# Nanobody variants against a Stramenopiles ubiquitin-like domain

The surface covered by this nanobody took in a short loop, a stretch of small helices and turns with neighboring strands, and the C-terminal tail of its target, a ubiquitin-like domain-containing protein from Stramenopiles.

Target sequence: MQNHSQLRSTMSDETPNDAANAGGEKKAEAITIRVKDQSGEETFFKVKPNTKMEKIFSAYAQRKGVPVSALRFLLDGTRISGDQTPKMLELEDQDQIDCALEQVGGF

Starting nanobody: QLQLVESGGGLVQAGGSLRLSCTASGSADIMGWFRQGPGKEREFVAYIFVNAGSTYYADSVKGRFTISRDNAKNTLYLQMNSLKSEDTAVYYCAAFYEDNGKLQGVWGKGTRVTVSS

Here is the predicted structure of the unmutated complex.
Amino acid sequence: MQNHSQLRSTMSDETPNDAANAGGEKKAEAITIRVKDQSGEETFFKVKPNTKMEKIFSAYAQRKGVPVSALRFLLDGTRISGDQTPKMLELEDQDQIDCALEQVGGF
Amino acid sequence: QLQLVESGGGLVQAGGSLRLSCTASGSADIMGWFRQGPGKEREFVAYIFVNAGSTYYADSVKGRFTISRDNAKNTLYLQMNSLKSEDTAVYYCAAFYEDNGKLQGVWGKGTRVTVSS
């Protein structure tokens, strides 16, 4: 049985030729992520949605002259992993990530 | 092995000032001060990113304490002004650096600060 609920809403397909041979539709390009440290200073990174967050973390740590292992990064108070991406985290342009010193046990 | 030696602790009246020093035997990426008050857990006071010079402070000391570093002497300082009784603690110098891909932390033995009211 055929389903009629498949009504393509072809309303956006008016007479113009949408058959342009554009291979892939371009996804959202780079977004800007703001990394805010414990002093309130912000650093901006322009990244694609599929970029591993590890790249942002490492670039931030390099700019600050510290090992990335010394820093922890938080989105809305929740620690985020370098294996995640802006797309996985649902980050949007101008979203903020917090950065703080990692907790290291004493000797 | 990196070694840290603190000095400058002592007894001081509330409202007074004290300057702590910490001499390091080697390089670190991050240096800082932590403190442990009577019956309390060790808490962050201030730290500095050695290369960038950026400084960071706990809210409880912001505006009263200043962390600084003399690169030539490999010495970290904590200038403590407007001291309060709640600043009474053992103050520890700490240094953090990466070795073989792992973050290492080294702590000094501490220097005692007592603020009398």

All structures and binding outcomes here were computed, with no affinity measurements behind them. The variants formed a ranked series, each made from the running best and compared with it. Numbering is sequential along each chain and follows no antibody scheme.

## Round 1: L103T

The binder's Leu103, which lay against target Ser69, Ala70 and Val104, became threonine. The predicted interaction lost strength against the running best. No reliable pose emerged, but a shorter, polar side chain may have covered this patch poorly.

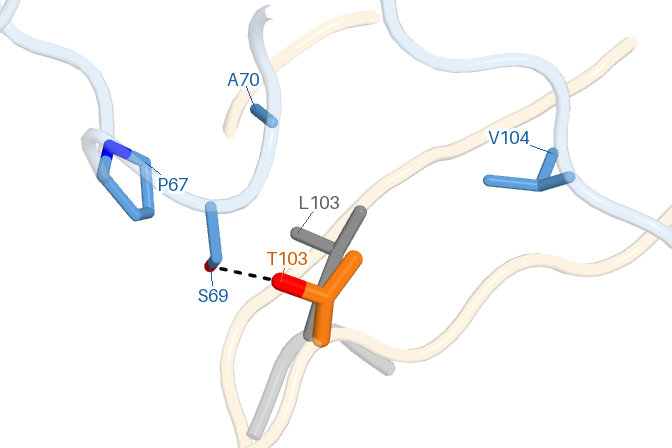
L103T near target Pro67, Ser69, Ala70 and Val104, with the old side chain gray, the new one orange and target residues blue. Only one of the repeated predictions is pictured each time, with dashes for its possible hydrogen bonds; the text counts only contacts that most of the models share.

## Round 2: D29Y and N51S

The binder's Asp29, resting on target Pro67, became tyrosine, while Asn51, grazing target Gly65, became serine. Predicted association was favored over the running best, and both mutations were carried forward.

Tyr29 covered target Val66 as well as Pro67, whereas Ser51 stayed marginal. Binder Phe49 reached target Leu71, and binder Ser54 and Tyr56 hydrogen-bonded to target Lys64, although binder Glu98 and Leu103 lost some contact. A ring plausibly suited the nonpolar patch better than a carboxylate, but neither mutation was tested alone.

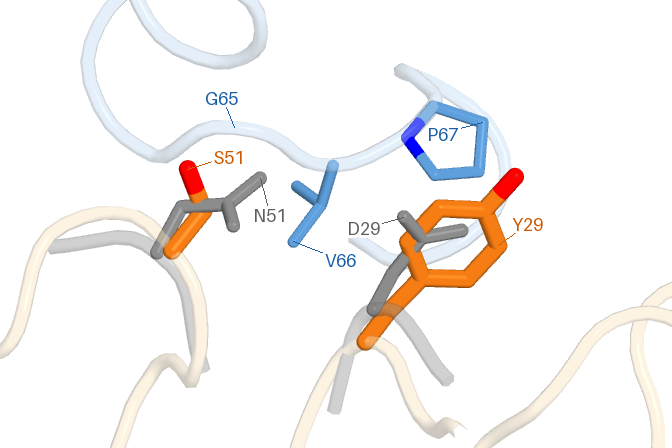
D29Y and N51S beside target Gly65, Val66 and Pro67.

## Round 3: V106W

Tryptophan replaced the binder's Val106, which only brushed target Phe107. The variant was predicted to underperform the running best by a wide margin. It could not be placed with confidence, so poor accommodation of the large indole was only a possible explanation.

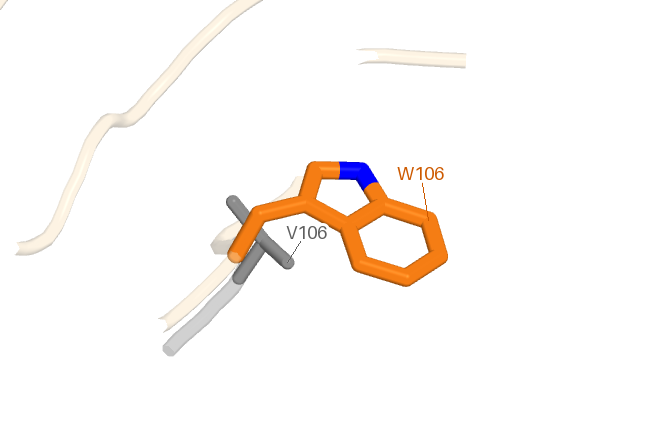
V106W, with no target residue close enough to be drawn.

## Round 4: A94V

The binder's Ala94, in contact with target Phe107, became valine. The modelled complex appeared less stable than the running best. Val94 still met Phe107, but binder Tyr56 lost its hydrogen bond to target Asp37. The added bulk may have nudged the partners out of alignment.

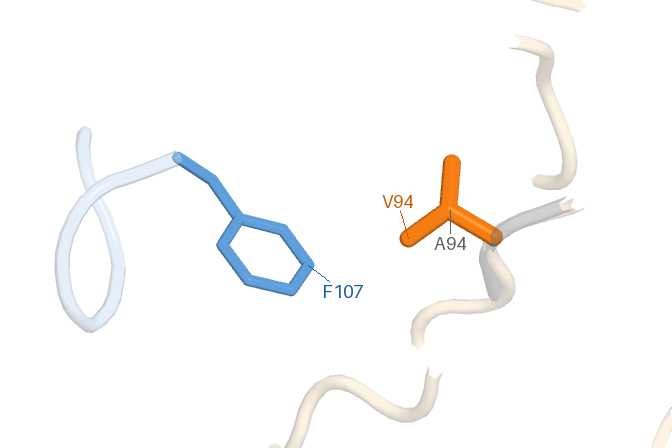
A94V beside target Phe107, with the old binder laid onto the new pose.

## Round 5: F49S and S51M

Serine replaced the binder's Phe49, which leaned on target Lys64, Val66 and Leu71, and methionine replaced Ser51, which skimmed target Gly65. The computed interaction was weaker than that of the running best.

Ser49 hydrogen-bonded to the Gly65 backbone, Met51 found no lasting partner, and the pose shifted. Binder Phe34, Phe44 and Tyr56 gained contacts, but Tyr29 left target Val66 and Tyr47 left target Gln38. Lost hydrophobic packing was a plausible cause, though either mutation could have contributed.

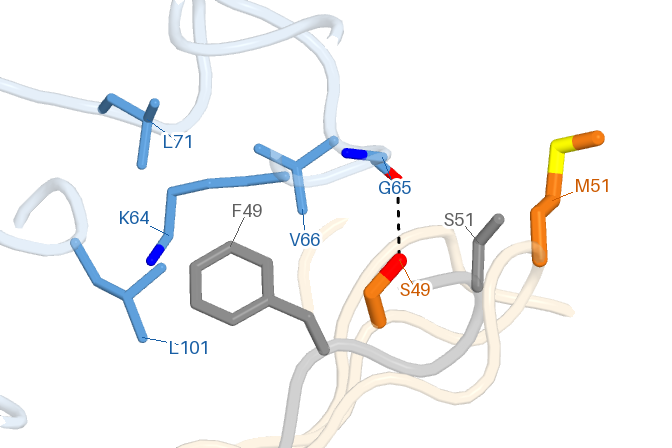
F49S and S51M with target Lys64, Gly65, Val66, Leu71 and Leu101.

## Round 6: Y29N and F96W

The binder's Tyr29, over target Val66 and Pro67, became asparagine, and Phe96, against target Glu102, Val104 and Phe107, became tryptophan. Predicted association was disfavored relative to the running best.

Asn29 kept only Pro67. Trp96 met target Leu101 and Val104 and hydrogen-bonded to the Glu102 backbone. Binder Glu98 and Leu103 gained contacts, but hydrogen bonds from Ser54 to target Lys64 and from Tyr56 to target Asp37 disappeared. The gains apparently fell short of the losses, with neither mutation singled out.

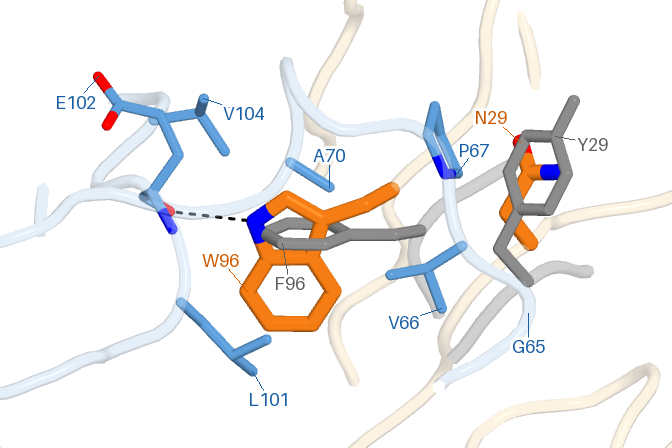
Y29N and F96W with target residues including Val66, Pro67, Leu101, Glu102 and Val104.

## Round 7: Y47L

Leucine replaced the binder's Tyr47, which hydrogen-bonded to target Gln38 and pressed against both it and Leu101. The variant underperformed the running best in the predictions. Leu47 hardly reached either partner, suggesting that the position needed the ring's reach, its hydroxyl, or both.

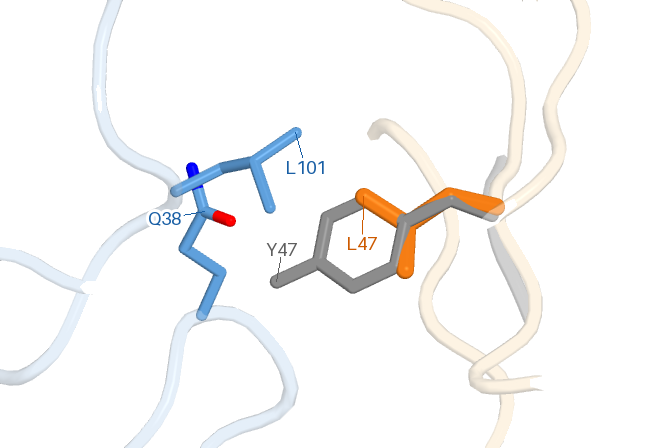
Y47L beside target Gln38 and Leu101.

## Round 8: Y29N and Q104D

Asparagine replaced the binder's Tyr29, on target Val66 and Pro67, and aspartate replaced its Gln104, at the edge of target Val104. The modelled complex appeared far less stable than the running best. Without a dependable pose, the effects of losing the ring and adding a charge could not be traced or separated.

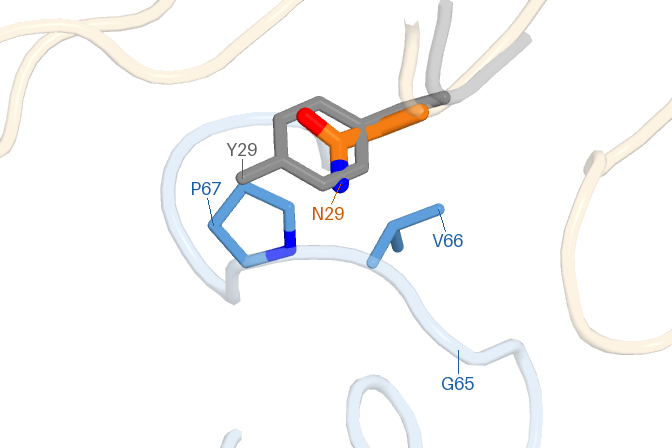
Y29N near target Gly65, Val66 and Pro67.

## Round 9: F96V

The binder's Phe96, touching target Glu102, Val104 and Phe107, became valine. The predicted interaction gained greatly in strength over the running best, and F96V was carried forward.

Val96 retained Val104 and Phe107. Binder Ile30 and Phe34 now also met target Phe107, and binder Leu103 reached target Pro67. The smaller side chain probably let the target's terminal ring settle among the surrounding hydrophobic residues. That seemed to outweigh binder Tyr56 losing its hydrogen bonds to target Asp37 and Lys64.

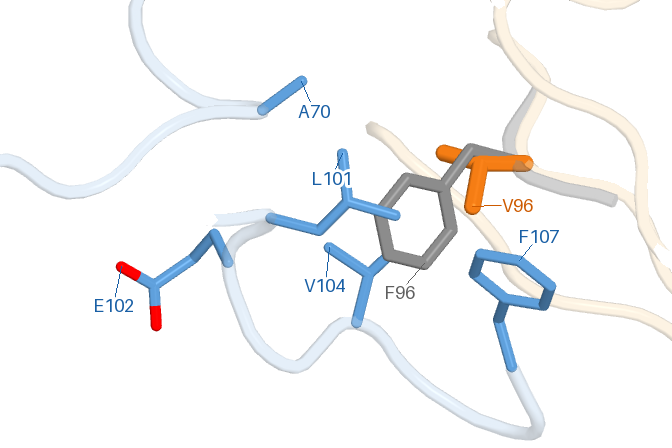
F96V with target Ala70, Leu101, Glu102, Val104 and Phe107.

## Round 10: Y29N

The binder's Tyr29, still covering target Val66 and Pro67, became asparagine with no accompanying mutation. Predicted association was strongly disfavored relative to the running best. Asn29 kept Pro67 and hydrogen-bonded to the backbone of target Gly65, but lost Val66. Polar groups must shed water to pair up, so the new bond probably repaid little of the lost packing.

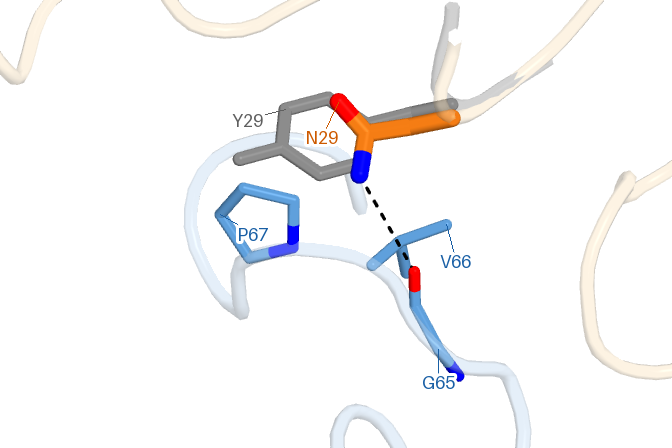
Y29N beside target Gly65, Val66 and Pro67.

## Round 11: G105A

The binder's Gly105, only lightly touching the target's Val104 and Gly105, became alanine. This variant was predicted to outperform the running best and took its place. Ala105 sat against both tail residues with no contact changes elsewhere, suggesting that its methyl group filled a small gap.

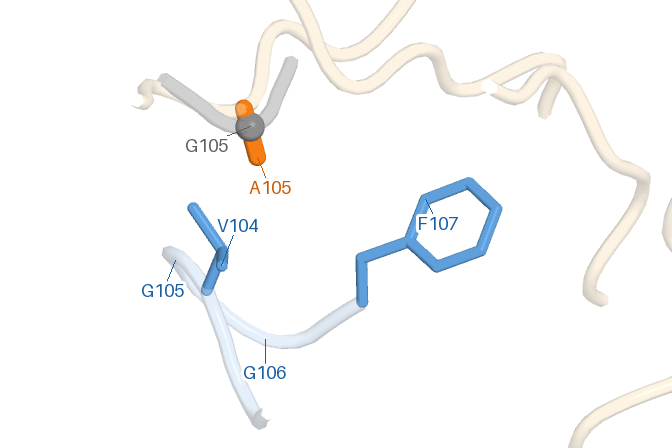
G105A beside target Val104, Gly105, Gly106 and Phe107.

## Round 12: M31I

Isoleucine replaced the binder's Met31, which grazed target Phe107. The modelled complex appeared about as stable as the running best, so methionine stayed. Ile31 was equally peripheral, which may explain the tolerance, although binder Trp107 lost its contact with target Phe107.

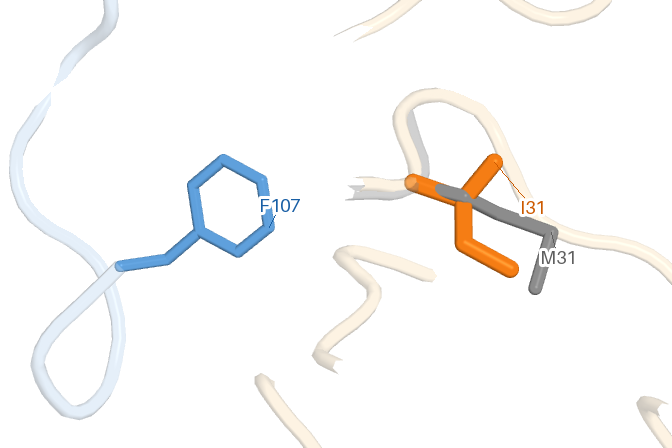
M31I near target Phe107.

## Round 13: G32P

The binder's Gly32, in faint contact with target Phe107, became proline. The predicted interaction lost a great deal of strength against the running best.

Pro32 lay against Phe107, but binder Ile30 and Tyr47 lost that ring, and binder Trp107 lost target Gly106. Proline restricts the backbone and removes an amide hydrogen, so it may have distorted the pocket or crowded the tail.

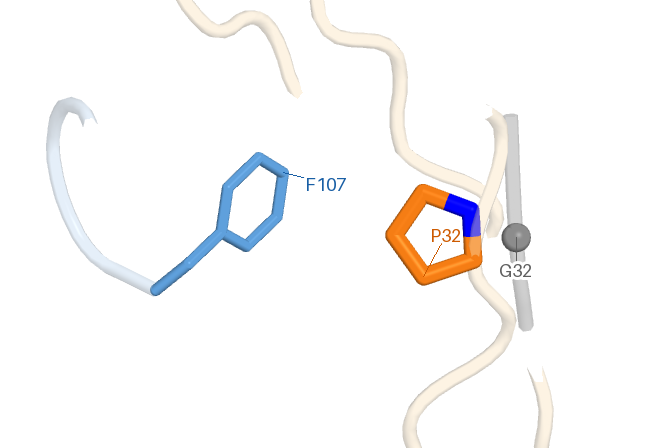
G32P beside target Phe107.

## Round 14: Y29N

On the binder now carrying Ala105, asparagine again replaced Tyr29 over target Val66 and Pro67. Computed association was disfavored relative to the running best. Asn29 bonded to the backbone of target Gly65 and this time kept Val66 while losing Pro67. It seemed too small to span both.

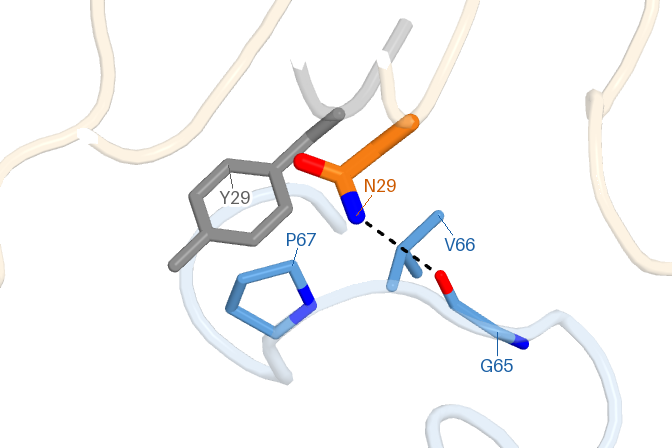
Y29N with target Gly65, Val66 and Pro67.

## Round 15: L103W

The binder's Leu103, nestled among target Pro67, Ser69, Ala70 and Val104, became tryptophan. In the predictions, the variant fell far short of the running best. No trustworthy pose showed why, though the indole may have been too large for the space.

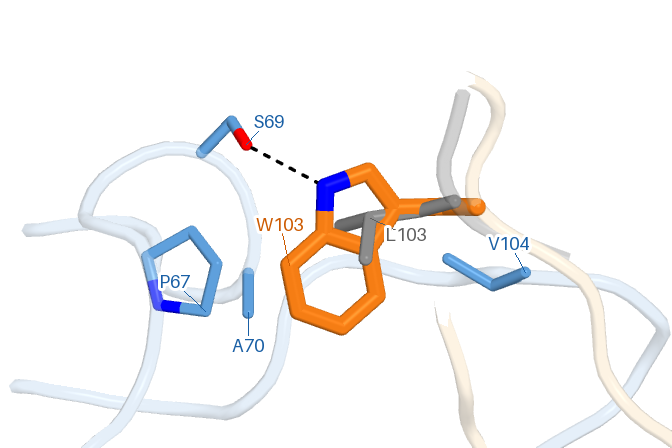
L103W near target Pro67, Ser69, Ala70 and Val104.

## Round 16: N100R

Arginine replaced the binder's Asn100, which had no consistent target contact. The modelled complex appeared about as stable as the running best, and the mutation was not kept. Arg100 found no steady partner either, so its charge probably remained in solvent.

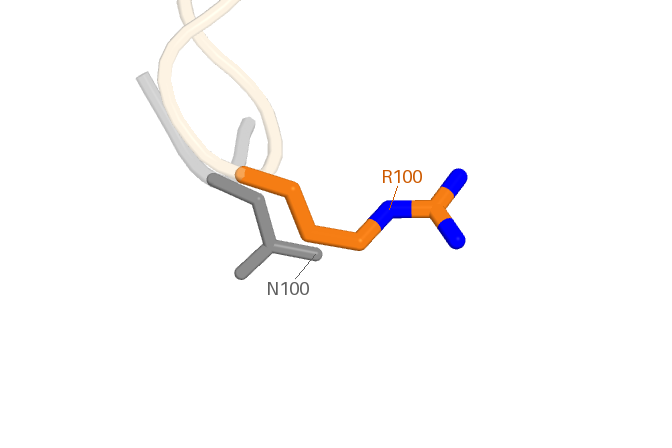
N100R, with no target residue near enough to be shown.

## Round 17: F49L

The binder's Phe49, against target Lys64, Val66, Leu71 and Leu101, became leucine. The predicted interaction roughly kept the strength of the running best, which stayed unchanged. Leu49 retained only Lys64, and binder Leu103 lost target Pro67. The contacts did not explain why these losses cost so little.

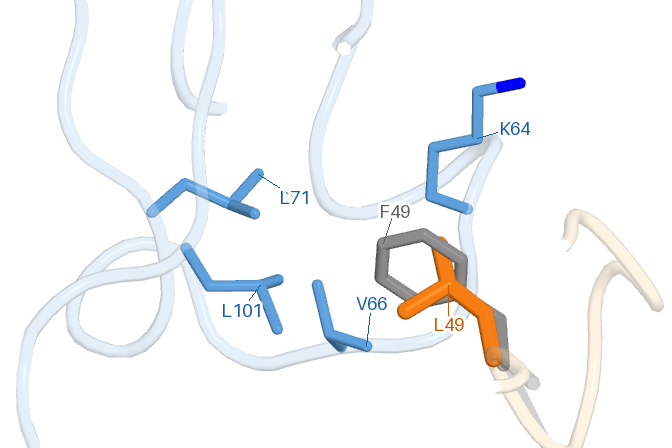
F49L with target Lys64, Val66, Leu71 and Leu101.

## Round 18: V96I

Isoleucine replaced the binder's Val96, which touched target Val104 and Phe107. Predicted association was on par with the running best, and valine stayed. Ile96 held both contacts, although binder Leu103 lost target Val104. There seemed to be room for an extra carbon, but no benefit from it.

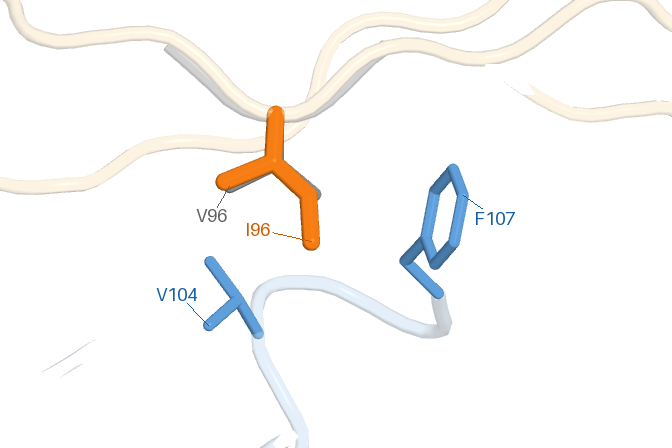
V96I beside target Val104 and Phe107.

## Round 19: L103F

Phenylalanine replaced the binder's Leu103 among target Pro67, Ser69, Ala70 and Val104. The variant was predicted to underperform the running best by a large margin. Phe103 kept the same partners, while binder Val96 lost target Val104. The rigid ring may have displaced the tail, though the contacts hardly explained so large a drop.

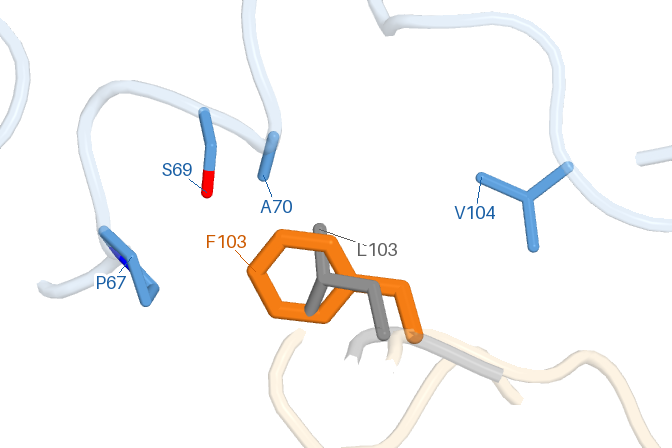
L103F among target Pro67, Ser69, Ala70 and Val104.

## The overall best: D29Y, N51S, F96V and G105A

The design from round 11 finished on top. Its predicted binding was far better than that of the start, and its interface was modelled with confidence.

Final sequence: QLQLVESGGGLVQAGGSLRLSCTASGSAYIMGWFRQGPGKEREFVAYIFVSAGSTYYADSVKGRFTISRDNAKNTLYLQMNSLKSEDTAVYYCAAVYEDNGKLQAVWGKGTRVTVSS

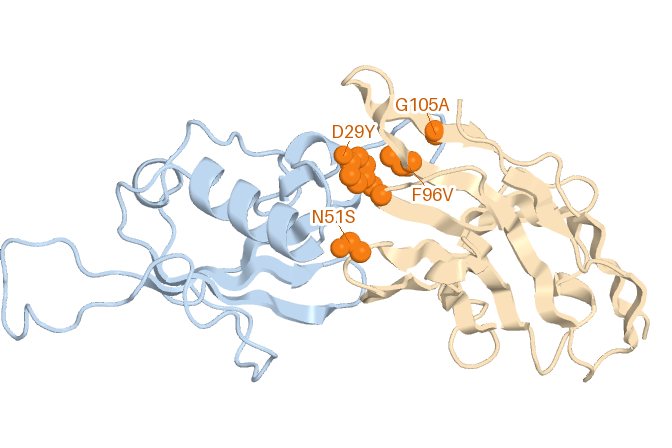
The whole final complex, with the target pale blue, the binder pale orange and the side chains that differ from the start as orange spheres.

## What this target wants from a binder

The predictions favored a hydrophobic pocket with room for the target's Phe107, lined by binder Ile30, Phe34, Tyr47, Ala94, Val96 and Trp107. Valine or isoleucine suited binder position 96 better than phenylalanine, and alanine at 105 added packing along the tail. Nearby, the predictions argued against valine at 94, proline at 32 and tryptophan at 106.

Elsewhere on the binder, they favored Tyr29 across target Val66 and Pro67, and Tyr47 hydrogen-bonded to target Gln38. At position 103, leucine bridged the target's Pro67 to Ala70 stretch and its tail, and was preferred to threonine and to both aromatics tried. Binder position 49 accepted phenylalanine or leucine, while 31 and 100 tolerated the mutations tested.

Overall, the predictions favored nonpolar side chains sized to the available space. Variants that traded such packing for a hydrogen bond to the target's backbone ranked lower.